# Recognizing a helix and its neighboring loop on a DUF4936 protein

On the DUF4936 family protein from *Roseateles*, an alanine-rich helix runs into a loop. Short side chains offer little to grip, so a binder must make use of small nonpolar patches and exposed backbone.

Target sequence: MNTAGLLPELYVYYRVDAAQAEAALRAFDQAGLGFNGPRLLRREHESPGQQTWMEIHCGAQAQESEAKLAALLAPYISGARHIERFLPLRPAHSPQVKAP

Starting minibinder, 89 residues: MKLKDFLKENGINMPLKLFDKETKIKYYVAYAEDYETGEPYINAALRDDKGEVLKDKNGNPIILSIKGDVLEMTEEEIIKEYRKRYKLQ

This is the structural model for those sequences.
Amino acid sequence: MNTAGLLPELYVYYRVDAAQAEAALRAFDQAGLGFNGPRLLRREHESPGQQTWMEIHCGAQAQESEAKLAALLAPYISGARHIERFLPLRPAHSPQVKAP
Amino acid sequence: MKLKDFLKENGINMPLKLFDKETKIKYYVAYAEDYETGEPYINAALRDDKGEVLKDKNGNPIILSIKGDVLEMTEEEIIKEYRKRYKLQ
Repeated sequence: MNTAGLLPELYVYYRVDAAQAEAALRAFDQAGLGFNGPRLLRREHESPGQQTWMEIHCGAQAQESEAKLAALLAPYISGARHIERFLPLRPAHSPQVKAP
Repeated sequence: MKLKDFLKENGINMPLKLFDKETKIKYYVAYAEDYETGEPYINAALRDDKGEVLKDKNGNPIILSIKGDVLEMTEEEIIKEYRKRYKLQ
């Protein structure tokens, strides 16, 4: 199926030392991305001392928001910042221009 | 050492940590490629020597992008380019 008009979504994950988690959250907030910003999640089950974070970036500004967070979060990330690009196979809800 | 050598050794998603002794600015340089064009660029938030993000007059983090043949840039060339761009802020 041709997904023209559906934008890639970025699923970004990495590790954060638990001791740096509060500082990393402040850095995330400094990006000022507001309600249009990515979702930020933490893995539910994790070893002590390390947290796994996931950023989910959608929409036209996904690339820009991801790049900004990569820059701001760089000091707090343990290891690599993993980025996976996905194209939606289904809209989350009917994405017609105007549904009646 | 060129950026491409650092990334090959450490992984494409590993930030390159740099310190500019002239300005006392720290950089954690992130490599990326534009989704539509494939154009490589590097991105960094400018930080003081304690690691705190520098802010512009509006209180926004100063984040600067360098586009072009960035994989062939050395650490010194990257620092010089960021220094030049920062002076233009």

All structures and outcomes here come from comparing computed models, not from measurement.

At the outset, binder strands carrying Y28, N43, A45, R47 and I63 lie against the target from A67 to P75. Binder loop residues N13 and M14 meet target R81 and G79. Each variant is compared with the parent sequence, the best design up to that point.

## Y28R and V53I

If you make Y28R and V53I in this binder, predicted binding goes down sharply. In the parent sequence, Y28 rests on target A74 and P75, and V53 on target L72. The variant has no reliable placement, and this result cannot divide the blame between its changes.

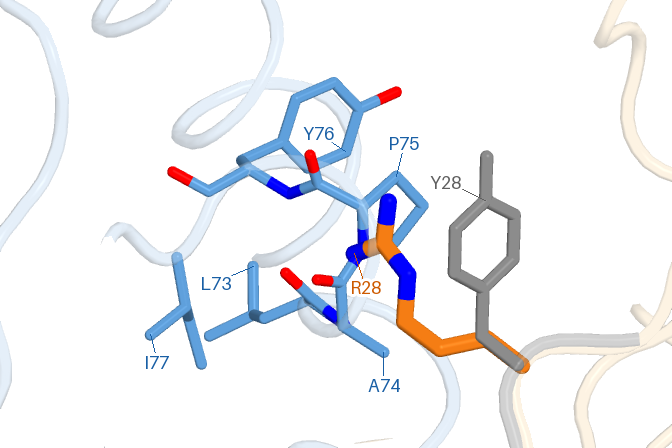
Y28R overlaid on the parent sequence's pose near target A74 and P75, with the old side chain gray, the new one orange and target residues blue. Only one of the repeated predictions is pictured each time, with dashes for its possible hydrogen bonds; some don't hold up in repeat predictions, and the text doesn't count them.

## R47Q

When it comes to R47Q, predicted binding gets better. Arginine hydrogen-bonds to the backbone of target A71 and L72, whereas glutamine bonds to target Y76, and both touch target P75.

Binder A30 gains contact with target A70 and A71, and binder Y41 with target A67, while binder D34 and V53 lose contacts. The shorter, neutral side chain may let the sheet settle differently against the helix. R47Q is carried forward.

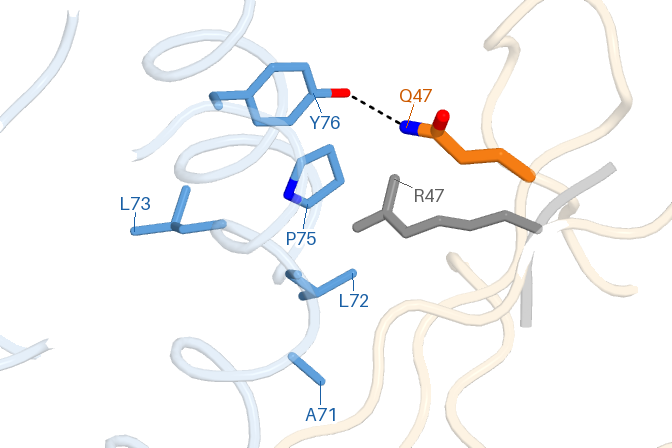
R47Q beside target A71, L72, P75 and Y76.

## M14G

For this binder, M14G greatly hinders modelled binding. Methionine covers target G79, but glycine makes no lasting contact, and binder Q47 leaves target P75. Because the target's glycine has no side chain, the binder probably has to supply the packing surface.

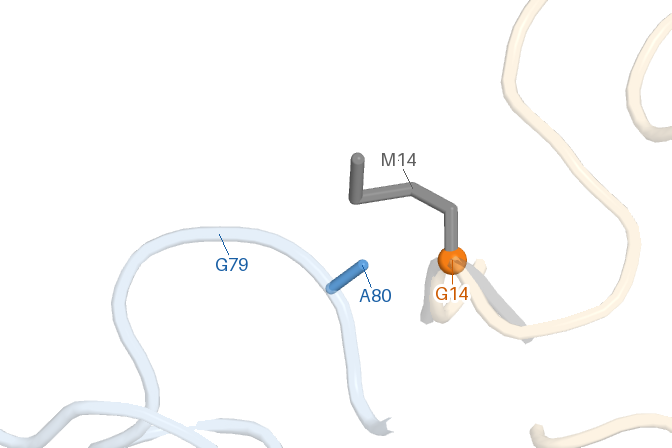
M14G beside target G79 and A80.

## A45L

If you make A45L, predicted binding falls steeply. Leucine keeps alanine's contacts with target A71 and L72 and also reaches target P75. However, binder Q47 loses that proline, and binder Y35 loses its backbone hydrogen bond to target Q63 and its contact with target R85. The added bulk may wedge the surfaces apart.

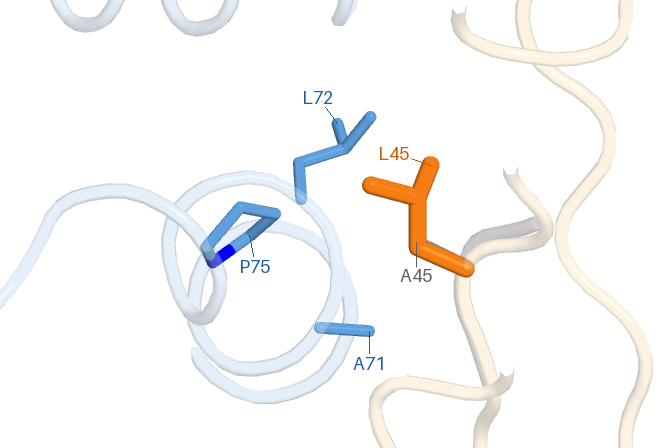
A45L with target A71, L72 and P75.

## Y28W

With Y28W, expected binding stays about where it was. Tryptophan lies on target A74 and P75 as tyrosine does, although binder Q47 loses contact with the proline. Either aromatic face seems to suit this nonpolar patch. The parent sequence keeps tyrosine.

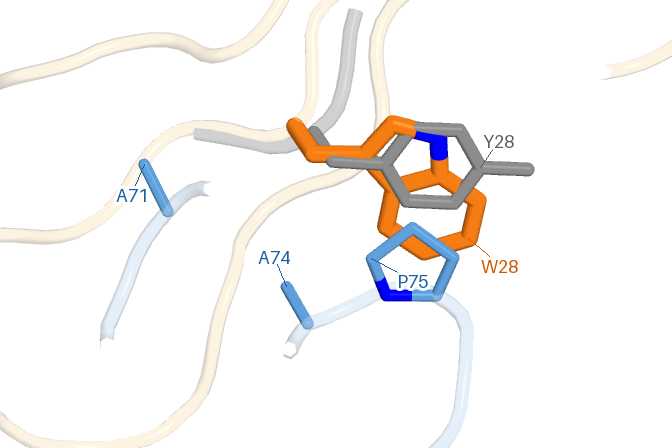
Y28W beside target A71, A74 and P75.

## I63D

For this binder, I63D hinders predicted binding. Isoleucine sits against target K68 and L72, whereas aspartate only grazes the lysine. Binder N43 also loses its hydrogen bond to the backbone of target A67, and binder P61 leaves target L72. Nonpolar packing appears more useful here than a negative charge near the lysine.

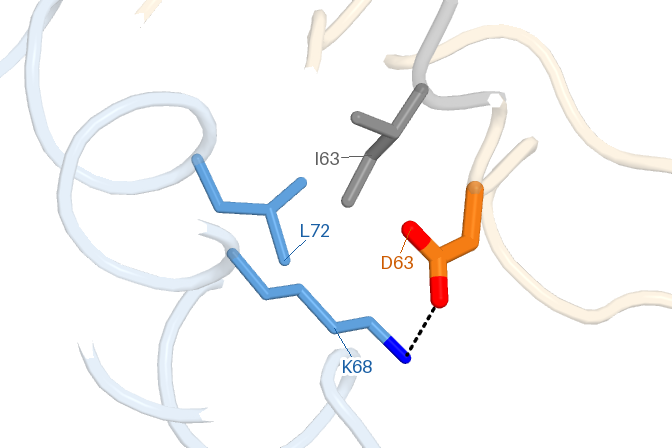
I63D with target K68 and L72.

## K17A

If you make K17A, computed binding goes down. Lysine only brushes target A74, and alanine has no consistent contact. So small a difference does not explain the loss.

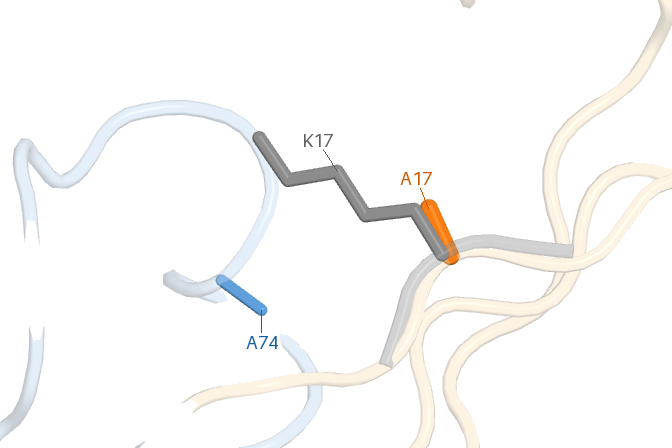
K17A near target A74.

## Y28R

When it comes to Y28R alone, predicted binding gets much worse. Tyrosine's ring on target A74 and P75 gives way to a flexible, charged chain, and the binder can no longer be placed reliably. The change is thus damaging without V53I. Together with the tolerated tryptophan, this suggests a preference for a broad nonpolar face.

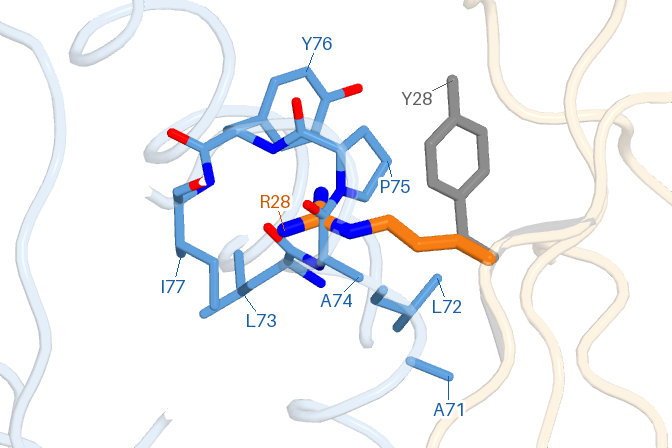
Y28R overlaid on the parent sequence's pose, with target A71 through I77.

## M14W

For this binder, M14W strongly hinders predicted binding. Tryptophan retains methionine's contact with target G79 and adds target A80, so the contacts alone do not account for the drop. Since glycine also fares badly, the loop may need a flexible side chain of intermediate size.

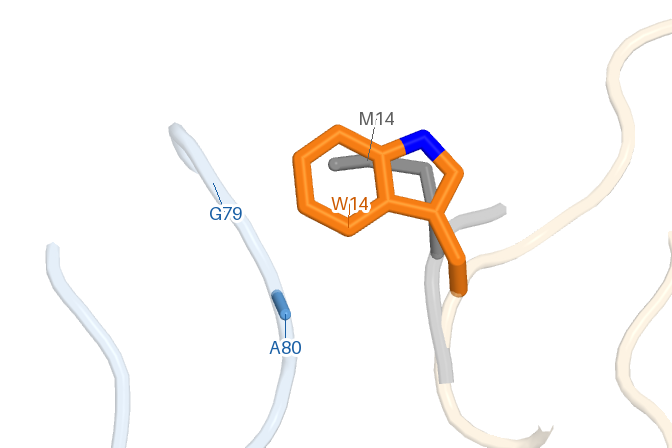
M14W beside target G79 and A80.

## N13W

If you make N13W, modelled binding drops sharply. Asparagine's side chain hydrogen-bonds to the backbone of target R81. Tryptophan bonds there only through its own backbone and leans on target R81 and I83, while binder Y41 loses target A67. The ring's packing apparently cannot replace the amide's bond.

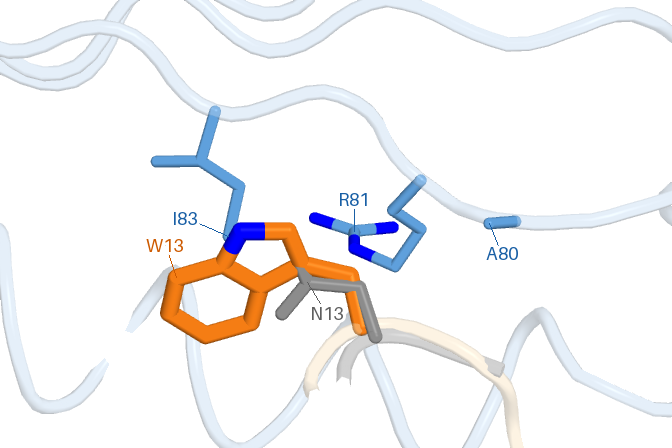
N13W with target A80, R81 and I83.

## I63K

With I63K, predicted binding gets far worse. Isoleucine contacts target K68 and L72, but the lysine variant yields no dependable bound arrangement. Charge of either sign seems unwelcome here, and repulsion from target K68 may explain why lysine costs more than aspartate.

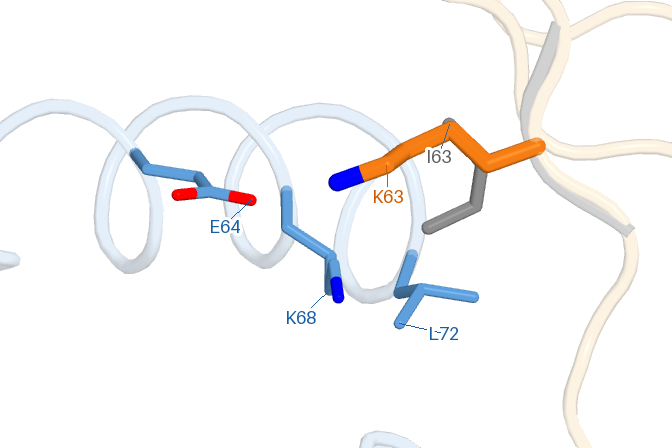
I63K overlaid on the parent sequence's pose, near target E64, K68 and L72.

## A45F

For this binder, A45F severely hinders expected binding. Like leucine, phenylalanine extends beyond target A71 and L72 to target P75, which binder Q47 loses. Binder N43's bond to target A67 and binder P61's contact with target L72 also disappear. Both enlargements point to a space with little room beyond a methyl group.

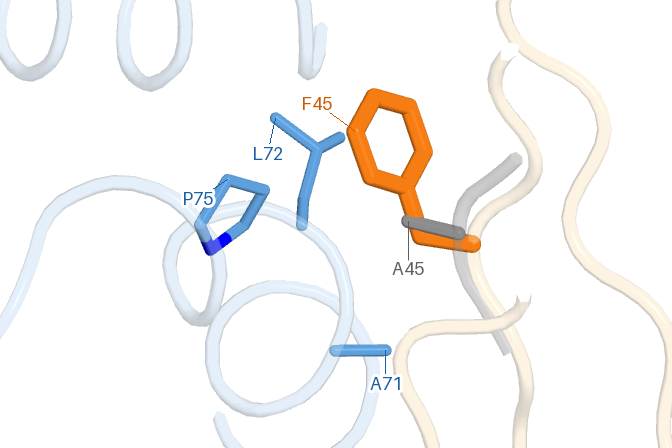
A45F with target A71, L72 and P75.

## N13L

If you make N13L, predicted binding goes down. Leucine touches target R81, H82 and I83, and binder P15 gains target I77. Yet, as with tryptophan, the hydrogen bond to target R81 comes from the backbone alone. Leucine is close to asparagine in size, which strengthens the inference that the amide matters.

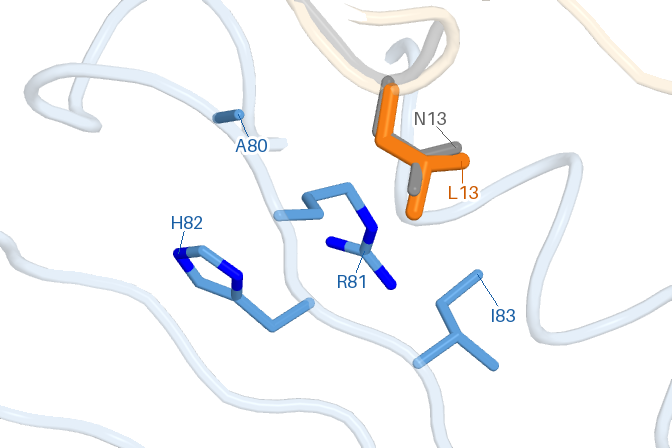
N13L beside target R81, H82 and I83.

## I63V

When it comes to I63V, computed binding gets better. Valine keeps target L72 but gives up target K68, and binder P61 leaves target L72. These losses do not explain the gain, though a smaller branched, nonpolar side chain may fit more easily. I63V joins the parent sequence.

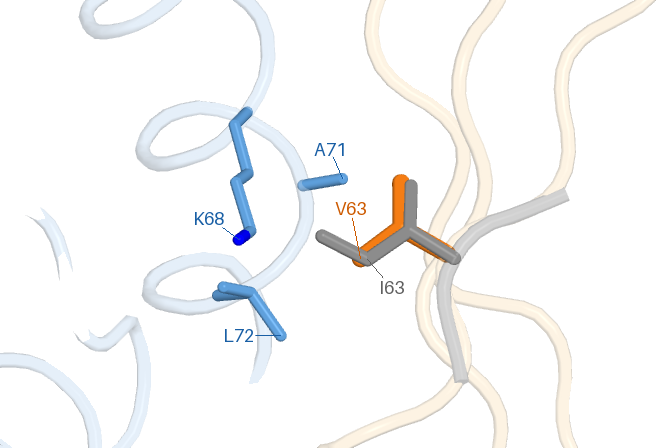
I63V with target K68, A71 and L72.

## N43Q and V63Y

For this binder, N43Q with V63Y hinders predicted binding. Glutamine trades asparagine's hydrogen bond to the backbone of target A67 for packing against target A67 and K68. Tyrosine leaves target L72, touches target K68 and bonds to the backbone of target A31.

New contacts form elsewhere, including a bond from binder K55 to target Q30, but binder M14 loses target G79 and binder Q47 loses target P75 and Y76. The binder may have shifted, and neither change can be singled out.

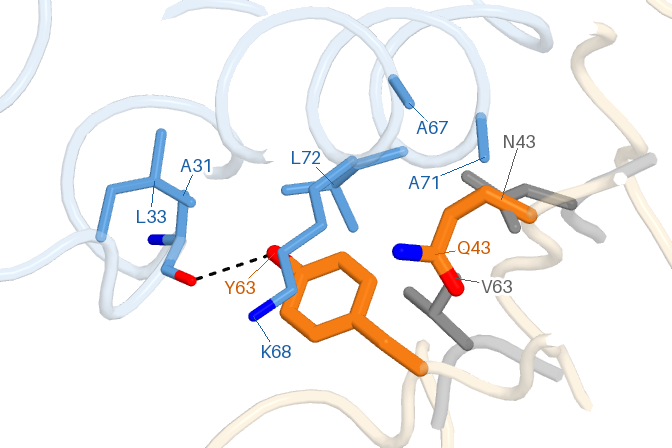
N43Q and V63Y with target A31, A67, K68 and L72.

## Y35Q and V53Q

If you make Y35Q and V53Q, predicted binding goes up. Tyrosine touches target P8, Q63 and R85 and bonds to target Q63 through its backbone, while its replacement keeps only the packing on target Q63. Binder position 53 exchanges a glancing contact with target Y76 for equally light ones with target A27 and L72, and binder Y41 loses target A67.

The contacts offer no clear reason for the gain, and neither change is tested alone. Both are carried forward.

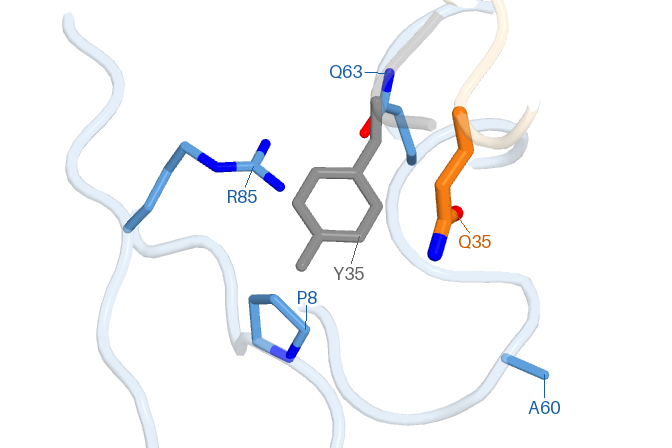
Y35Q with target P8, A60, Q63 and R85.

## A30L

With A30L, modelled binding gets much worse. Alanine sits on target A70 and A71, whereas leucine meets target A70 and A74. Despite gains elsewhere, including a bond from binder Q35 to target R85, binder N13 loses its backbone-to-backbone bond with target R81 and its contact with target I83. Binder M14 also loses target A80. Bulk over the helix may lever the binder's loop away.

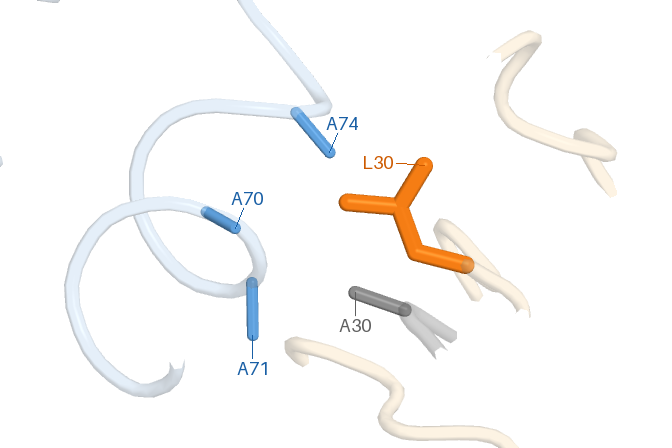
A30L beside target A70, A71 and A74.

## Y35Q, R47Q, V53Q and I63V together

The best design carries these four changes. It is predicted to bind far better than the starting minibinder, and its interface is modelled with confidence.

Final sequence: MKLKDFLKENGINMPLKLFDKETKIKYYVAYAEDQETGEPYINAALQDDKGEQLKDKNGNPIVLSIKGDVLEMTEEEIIKEYRKRYKLQ

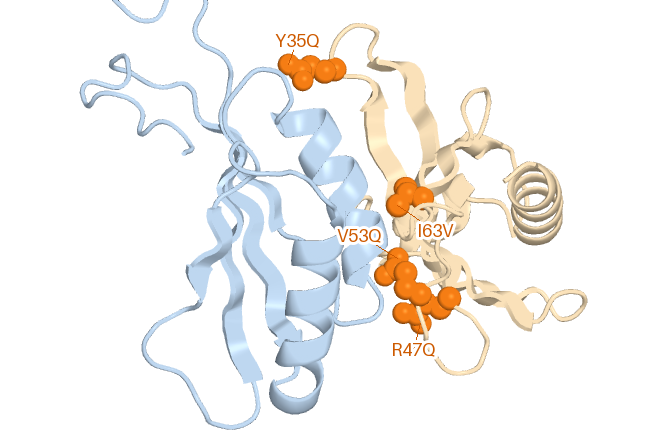
The final complex, with the target pale blue, the binder pale orange and the side chains changed from the start as orange spheres.

Along the target helix, the predictions favor a close approach by small nonpolar side chains: alanine at binder positions 30 and 45, over target A70 to L72, and valine at 63, which in the final model touches target K68 and L72. They favor an aromatic ring at binder position 28 against target A74 and P75, and methionine at 14 over target G79 and A80.

The favored polar groups are neutral amides. Binder N13 bonds to the backbone of target R81, and binder Q47 to target Y76. Binder N43, which bonds to the backbone of target A67, and the glutamines at 35 and 53 are supported only by paired changes.

In the binder, the predictions argue against bulk at 30 or 45, charge at 63, arginine at 28, glycine or tryptophan at 14, nonpolar replacements at 13 and, for reasons the contacts leave open, alanine at 17. At this site they favor a close fit over extra contacts from larger side chains.